Nanobody design against an Activator of Hsp90 ATPase 1 family protein

The surface covered by the binder was a stretch of β-strands and neighbouring loops on an Activator of Hsp90 ATPase 1 family protein from Actinomycetes. It mixed nonpolar prolines and valines with exposed acidic side chains. The binder was a nanobody (VHH) of 118 residues. All structures here were modelled, and every effect on binding was a prediction drawn from them, not a measurement.

Target sequence, possibly one domain of the protein: MHPFVLADRTRRLPPPLTVVWADLVAPRSTGVRSWLHLLPDEIAPQVISMREPGLGEAGLGEAALGDAGVGEIVWTSLWPARPDLVVLIEVAARGAETALRFRLESPVAVDDPSAVGHYRRRLNEVFFRDLRATYGQ

Starting nanobody: QVQLVESGGGLVQPGGSLRLSCAASGFTLKYYIVNWYRQVPGQGLEWVTSILPDGSTKYADSVKGRFTVSRDNPKSTVSLQMNSLKPEDTGVYYCMAMIPARRDYGHWGQGTQVTVSS

Predicted structure:
């Protein structure tokens, strides 16, 4: 059975891949990384898998960023009510910039459009507002 | 050739206990996240509990303190101990194993019926 895709968004971030990758893999349990601004009803995700950007390896999922040099990270859910949701993150170089794709998946159907809309908005904010802000204005 | 099979369901009185098992064959379970869902006929699947490869666990509020999930990686099994069972726990229980980084979401059991009734 295929998972249900609740969100799938790709945007460019200004810095090179190595910089974005370092920010995504930094430990969260120590409090060293502060760019991740969680809402009161959210929990810090765990990194449950990662594959460093490298030559010739395929990306997660349907190869949306292409095959070469893609870094991949899988996070657990931010939402205590749905800890079975999974956030897949791909990053790849785009010139001097980085393409970042996030994809939110559920093993089961989610029949609540308001919740799905909220999840989508929050992940956009996490990656394309909060993470982006670390790279300057 | 790859299978995931639930067992241990049955009929039990309120306040009773059951232990469900989720056994994998044809693959090693130690790298998998294992989720338990339950379903009442005519309704969607309800997430019950998860156990991650590192042994960390998460529980739905409705089962916290009553259910305990554990894994035995050498035996490729995950167990769900259900105590203090209530009529609202009645349903078909499914285990599901996944490795999202490998796009592996394909291992669902066929379910085991749990009925809590006097």
């Amino acid at each position: 059975m295929h998972p249900f895709v609740l969100a799938d968004r790709t945007r460019r971030l200004p810095p090179p891949l190595t910089v974005v990758w370092a920010d995504l893999v930094a430990p969260r349990s120590t409090g060293v990384r502060s760019w991740l601004h969680l809402l009161p009803d959210e929990i810090a995700p765990q990194v449950i898998s990662m594959r460093e950007p490298g030559l010739g390896e395929a990306g997660l999922g349907e190869a949306a960023l292409g095959d070469a040099g893609v870094g991949e990270i899988v996070w657990t859910s931010l939402w205590p009510a749905r800890p079975d949701l999974v956030v897949l993150i791909e990053v790849a170089a785009r010139g001097a910039e980085t393409a970042l794709r996030f994809r939110l998946e559920s093993p089961v159907a989610v029949d609540d459009p308001s919740a799905v809309g909220h999840y989508r908005r929050r992940l956009n904010e996490v990656f394309f507002r909060d993470l982006r802000a670390t790279y300057g204005q | 050739q790859v299978q995931l099979v639930e067992s241990g369901g049955g009929l039990v009185q309120p306040g009773g206990s059951l232990r469900l098992s989720c056994a994998a064959s044809g693959f090693t379970l130690k790298y998998y996240i294992v989720n338990w869902y339950r379903q009442v006929p005519g309704q969607g699947l309800e997430w019950v509990t998860s156990i991650l490869p590192d042994g960390s666990t998460k529980y739905a509020d409705s089962v916290k303190g009553r259910f305990t999930v554990s894994r035995d990686n050498p035996k490729s099994t995950v167990s769900l101990q259900m105590n203090s069972l209530k009529p609202e726990d009645t349903g078909v229980y499914y285990c599901m194993a996944m490795i999202p980084a490998r796009r592996d979401y394909g291992h669902w059991g066929q379910g085991t019926q749990v009925t809590v009734s006097s």

Residues are numbered sequentially along each chain, without an antibody numbering scheme. At the start, the nanobody's framework residues Tyr37, Leu45, Trp47 and Trp108 lay across the target's Met1, Pro83, Asp84, Pro107 and Val108, with Tyr37 hydrogen bonded to Asp84. CDR2 touched the target's Pro83, while CDR3 reached its Pro3, Val86, Glu105 and Pro107. Each candidate was a single mutation of the template, meaning the best design up to that point.

Candidate 1. As a variant of the template, aspartate 104 to isoleucine was predicted to be a weaker binder of the target. Asp104, in CDR3, had made no steady contact with the target, and the mutant could not be placed on the target with confidence. No lost contact at this position explained the result. The starting design remained the template.

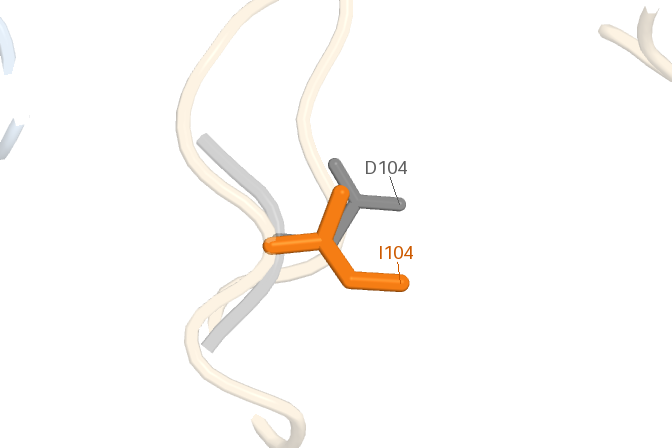
Aspartate 104 to isoleucine, with the old side chain in gray and the new one in orange; target residues, blue in these close-ups, are too distant to be drawn here. The close-ups each come from a single predicted structure, whose polar contacts are dashed; only those that persist from model to model count as bonds in the text.

Candidate 2. Binding-wise, the serine 56 to arginine variant was predicted to be impaired. Ser56 in CDR2 had only grazed the target's Gln46, whereas arginine lay against it and formed a hydrogen bond. The added contact did not account for the outcome, though the cost of ordering a long, flexible side chain may have outweighed it. The mutation was dropped.

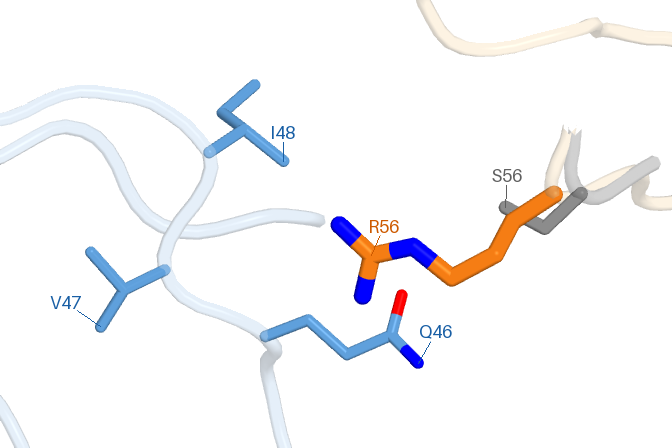
Serine 56 to arginine, with target Gln46, Val47 and Ile48.

Candidate 3. With methionine 98 changed to isoleucine, the complex was expected to be less stable. Met98 in CDR3 had rested on the target's Pro107, and the mutant gave no reliable binding pose. Both side chains are hydrophobic, so shape was the likelier cause: methionine can bend around a neighbour, while isoleucine branches close to the backbone. Met98 was retained.

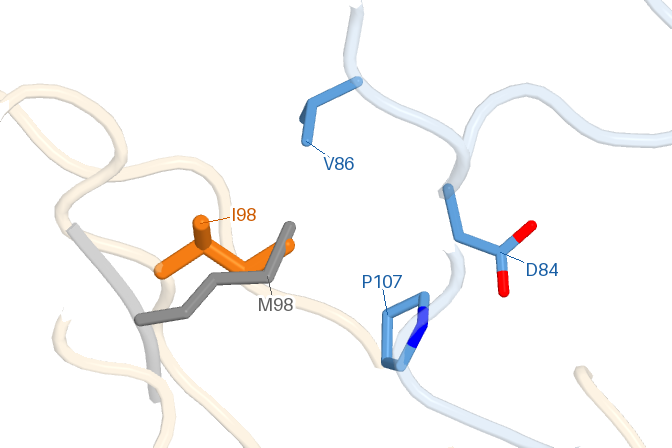
Methionine 98 to isoleucine, with target Asp84, Val86 and Pro107.

Candidate 4. The lysine 58 to phenylalanine variant showed improved binding in the prediction. Lys58 in CDR2 had touched only the target's Pro83, but the phenyl ring also reached Ile43 and Pro80. This nonpolar patch probably suited an aromatic ring better than a charged chain. The binder's Ile33, Asn35 and Ser50 gained contacts with the target's Thr76, Asp84 and Pro83, respectively, while CDR3 gave up its contact with Val86 and its salt bridge and hydrogen bond to Glu105. This candidate became the template.

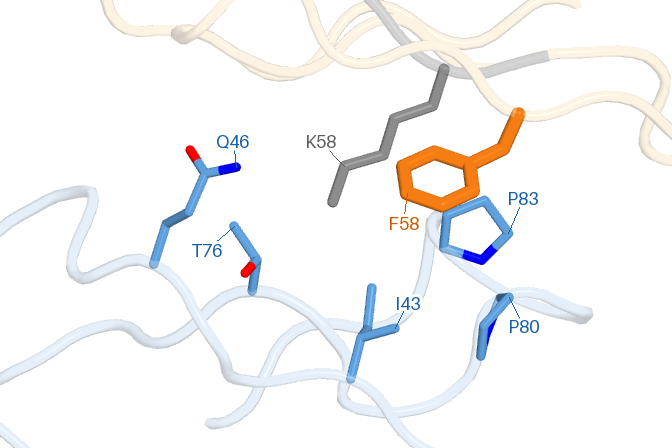
Lysine 58 to phenylalanine, with target Ile43, Gln46, Thr76, Pro80 and Pro83.

Candidate 5. The aspartate 54 to glutamate variant seemed, from the model, to bind less strongly than the template. Asp54 in CDR2 had leaned on the target's Gln46 and hydrogen bonded to it, and glutamate did the same. Elsewhere, the binder's Ile33 left target Thr76, its Trp108 left Pro107, and its Pro100 moved from Ser49 to Val74, although its Tyr105 regained the hydrogen bond to Glu105. The longer side chain may have kept its partner only by shifting the rest of the binder. The template was unchanged.

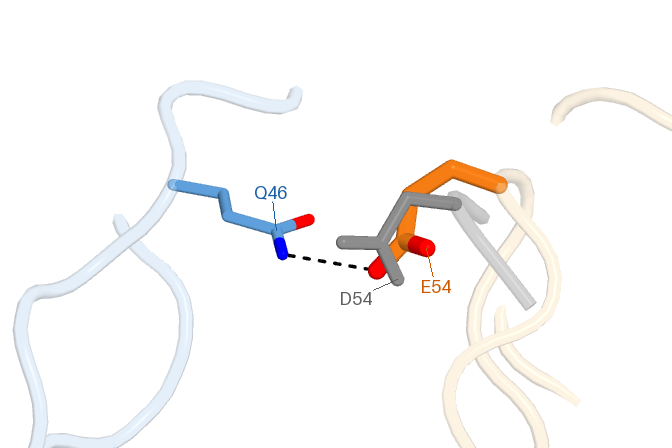
Aspartate 54 to glutamate, with target Gln46.

Candidate 6. Once aspartate 104 was changed to valine, the binder was predicted to hold the target about as before. In the current template, Asp104 formed a salt bridge with the target's Arg103 but also sat near the like charge of target Glu105. Valine made no steady contact, so an attraction and a repulsion were removed together and may have cancelled. The binder's Trp108 also lost touch with target Pro107 and Val108. The mutation was not carried forward.

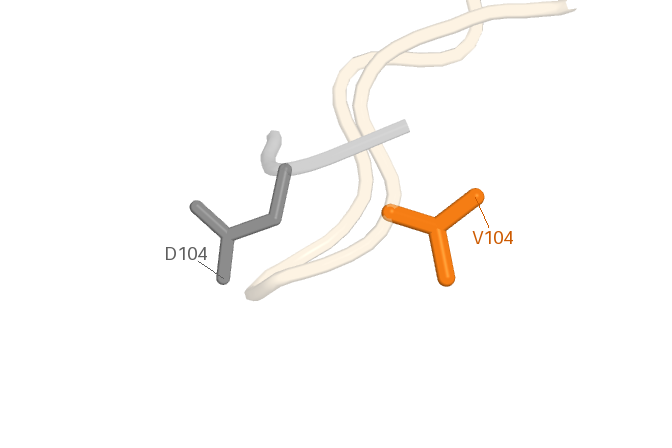
Aspartate 104 to valine, with the old binder laid onto the new pose and no target residue near enough to be drawn.

Candidate 7. Leucine 52 to glutamine gave a binder predicted to be weaker than the template. Leu52 in CDR2 had sat against the target's Gln46, whereas the new glutamine merely brushed Thr76. The binder's Ile33 lost Thr76, and its Pro100 traded target Ser49 for Val86. A polar amide with no hydrogen bond partner on the target was probably a poor substitute for leucine's packing. Leu52 stayed.

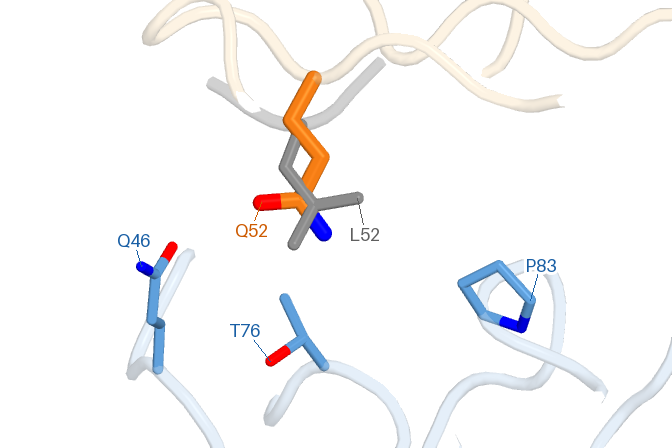
Leucine 52 to glutamine, with target Gln46, Thr76 and Pro83.

Candidate 8. In computed binding, the serine 50 to proline variant was severely impaired. Ser50, at the base of CDR2, had fitted against the target's Pro83, and no dependable pose emerged for the mutant. Proline may have crowded this close contact, and its missing backbone NH could also have disturbed the nanobody's own strand. It was discarded.

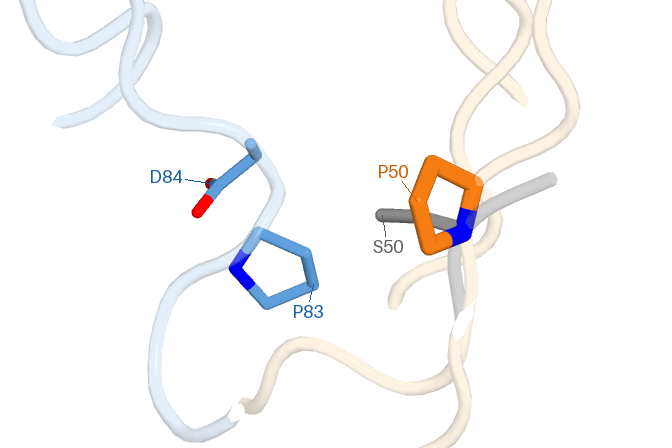
Serine 50 to proline, with target Pro83 and Asp84.

Candidate 9. Had the binder acquired aspartate 54 to alanine, the modelled complex would have been less stable. Alanine could not form the hydrogen bond that Asp54 made to the target's Gln46, and it scarcely reached that residue. No other contacts changed, which suggested that this local interaction mattered. Asp54 was kept.

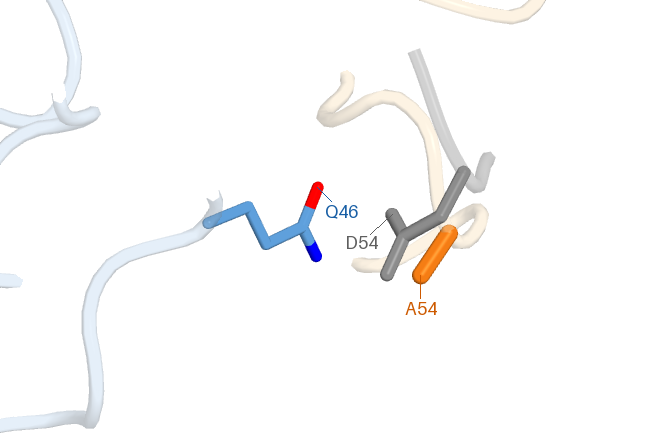
Aspartate 54 to alanine, with target Gln46.

Candidate 10. The aspartate 104 to isoleucine variant, now made on the Phe58 template, showed reduced binding in the prediction. Like valine, isoleucine gave up both the salt bridge to target Arg103 and the repulsion from target Glu105, and found no lasting contact. The binder's Ile33, Asn35 and Asp54 also lost their packing on the target's Thr76, Asp84 and Gln46. Since valine had been tolerated, loss of the charge alone was not the explanation, and why the larger side chain affected distant contacts was unclear. The template stood.

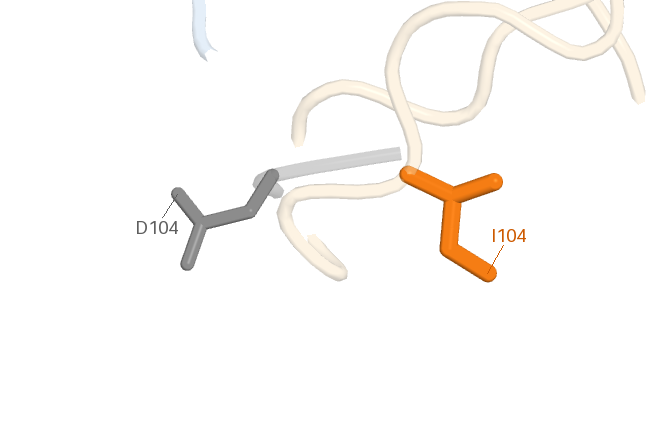
Aspartate 104 to isoleucine, with the old binder laid onto the new pose and no target residue within drawing range.

Candidate 11. It appeared from the prediction that the aspartate 54 to asparagine variant bound less strongly than the template. Asparagine kept the hydrogen bond to the target's Gln46 but no longer packed against it. The binder's Ile33, Asn35 and Ser50 lost their contacts, while CDR3 regained target Val86 and the hydrogen bond to Glu105. Taken with glutamate and alanine, this suggested that position 54 needed both the short reach and the carboxylate of aspartate, which was retained.

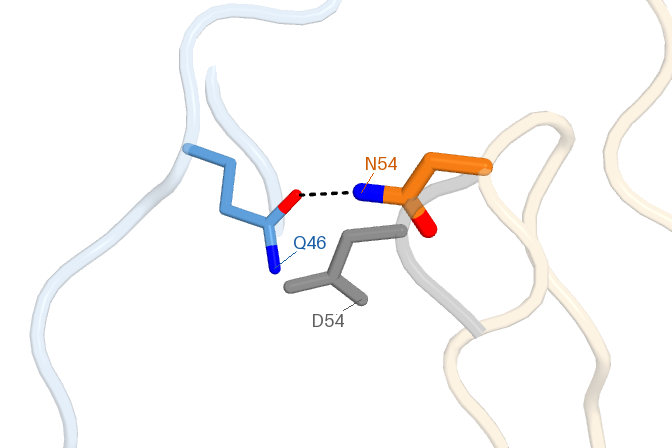
Aspartate 54 to asparagine, with target Gln46.

Candidate 12. Once phenylalanine 58 was changed to tryptophan, the binder was predicted to hold the target far more loosely. Tryptophan still touched the target's Ile43 and Pro83 but lost Pro80. The binder's Asn35 and Tyr37 stopped packing on target Asp84 and its Ile33 left Thr76, although CDR3 recovered Val86 and the hydrogen bond to Glu105. The larger indole probably did not fit the patch and pushed neighbouring residues away. Phe58 remained.

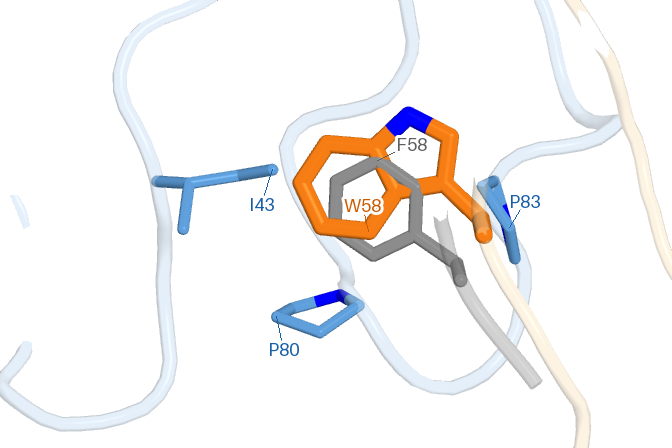
Phenylalanine 58 to tryptophan, with target Ile43, Pro80 and Pro83.

Candidate 13. As a variant of the template, glycine 106 to tyrosine was predicted to be a stronger binder. Gly106 in CDR3 had had no steady contact. Tyrosine settled against the target's Pro3, Val86 and Pro107 and hydrogen bonded to Glu105, so its ring and hydroxyl seemed well matched to a nonpolar patch with an acidic edge. The binder's adjacent Tyr105 gained target Val74 and Leu88, while its Asn35, Met98 and Trp108 lost packing on Asp84, Pro107 and Val108, respectively. This candidate became the template.

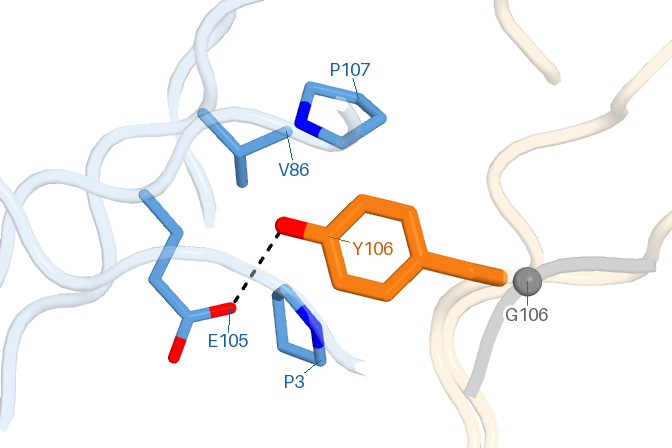
Glycine 106 to tyrosine, with target Pro3, Val86, Glu105 and Pro107.

Candidate 14. Predicted binding of the serine 50 to aspartate variant was greatly impaired. Serine had again been lying against the target's Pro83, and the mutant could not be positioned with any certainty. A carboxylate here would probably have been partly buried near the target's negative Asp84. The results for proline and aspartate together pointed to a tight site with little tolerance for added bulk or negative charge. Ser50 was kept.

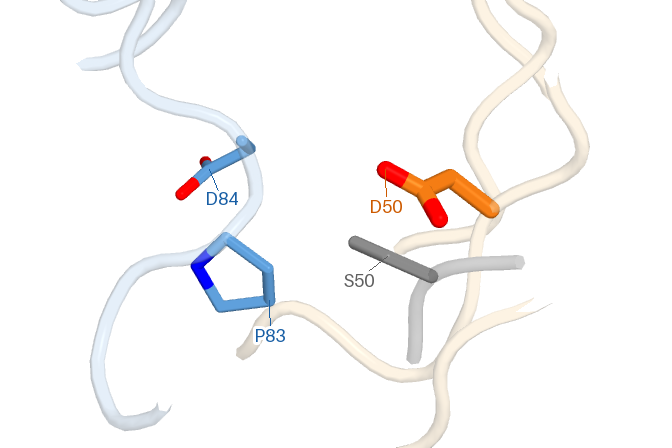
Serine 50 to aspartate, with target Pro83 and Asp84.

Candidate 15. With isoleucine 33 changed to proline, the complex was expected to be more stable. Ile33 in CDR1 had contacted the target's Thr76, whereas proline rested on the more hydrophobic Ile48. The binder's Leu52 regained packing on target Gln46, and its Pro100 took over Val74 from its Tyr105. The compact, rigid ring may have let the loops sit closer to the target's strands. This candidate became the template.

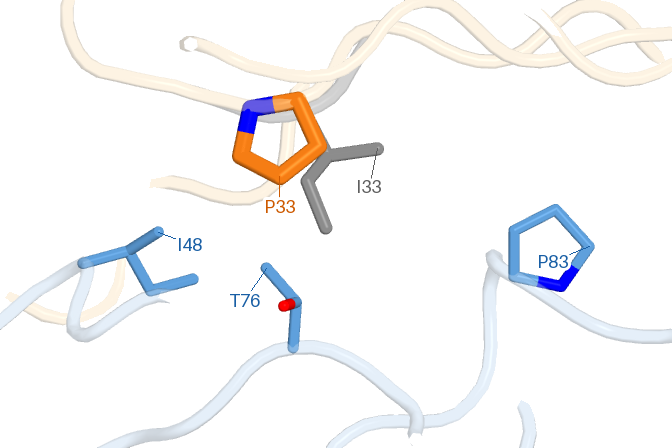
Isoleucine 33 to proline, with target Ile48, Thr76 and Pro83.

Candidate 16. The proline 100 to arginine variant showed essentially unchanged binding in the prediction. Pro100 in CDR3 had covered the target's Ile48, Ser49 and Val74. Arginine kept Val74 and formed a salt bridge with target Glu72, which apparently just offset the lost packing. The template kept Pro100.

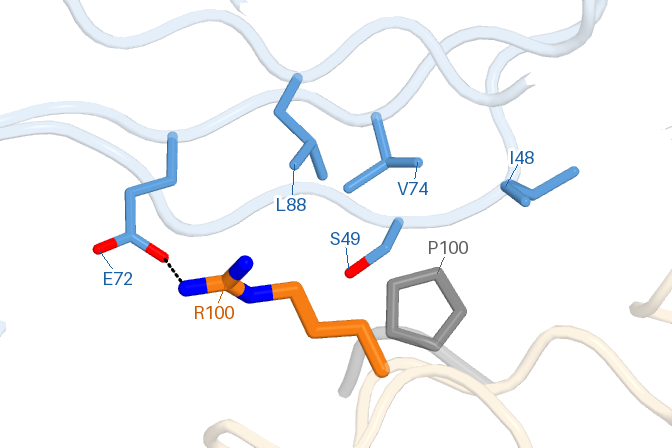
Proline 100 to arginine, with target Ile48, Ser49, Glu72, Val74 and Leu88.

Candidate 17. The asparagine 35 to threonine variant seemed, from the model, to bind about as strongly as the template. Asn35 in CDR1 was once more packed against the target's Asp84, which threonine hardly reached. The binder's Trp47 gained target Ala81, and its Met98 moved from Asp84 to Ile48. These small exchanges appeared to balance, and the mutation was not adopted.

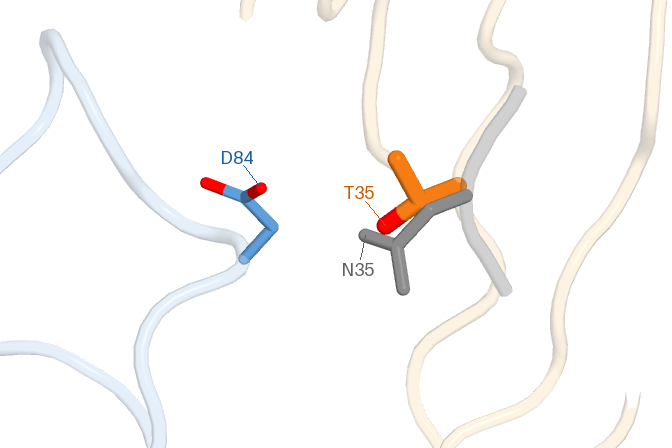
Asparagine 35 to threonine, with target Asp84.

The best design overall was candidate 15, which combined lysine 58 to phenylalanine, glycine 106 to tyrosine and isoleucine 33 to proline. It was predicted to bind far better than the starting nanobody, and its interface was modelled with confidence.

Final nanobody: QVQLVESGGGLVQPGGSLRLSCAASGFTLKYYPVNWYRQVPGQGLEWVTSILPDGSTFYADSVKGRFTVSRDNPKSTVSLQMNSLKPEDTGVYYCMAMIPARRDYYHWGQGTQVTVSS

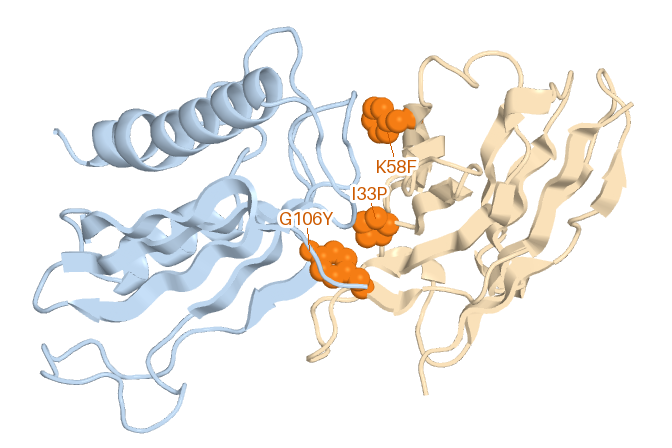
The final complex, with the target in pale blue, the binder in pale orange and the side chains that differ from the start as orange spheres.

On this target, the predictions favored rings fitted to nonpolar patches: phenylalanine at binder position 58 against Ile43, Pro80 and Pro83, tyrosine at 106 against Pro3, Val86 and Pro107 with a hydrogen bond to Glu105, and proline at 33 against Ile48. They also favored keeping the binder's small Ser50 against Pro83, its Leu52 and Asp54 against Gln46, and its flexible Met98, which ended up on Asp84 and Val86. The framework residues Tyr37, Leu45, Trp47 and Trp108 supported the interface from start to finish but were never varied.

The predictions went most strongly against tryptophan at binder position 58 and proline or aspartate at 50. They also disfavored arginine at 56, glutamine at 52, isoleucine at 98 or 104, and every replacement tried for Asp54. Threonine at 35, arginine at 100 and valine at 104 were tolerated without gain. Overall, the models favored side chains sized to cover the target's prolines and aliphatic residues, while a new hydrogen bond or salt bridge was not enough on its own.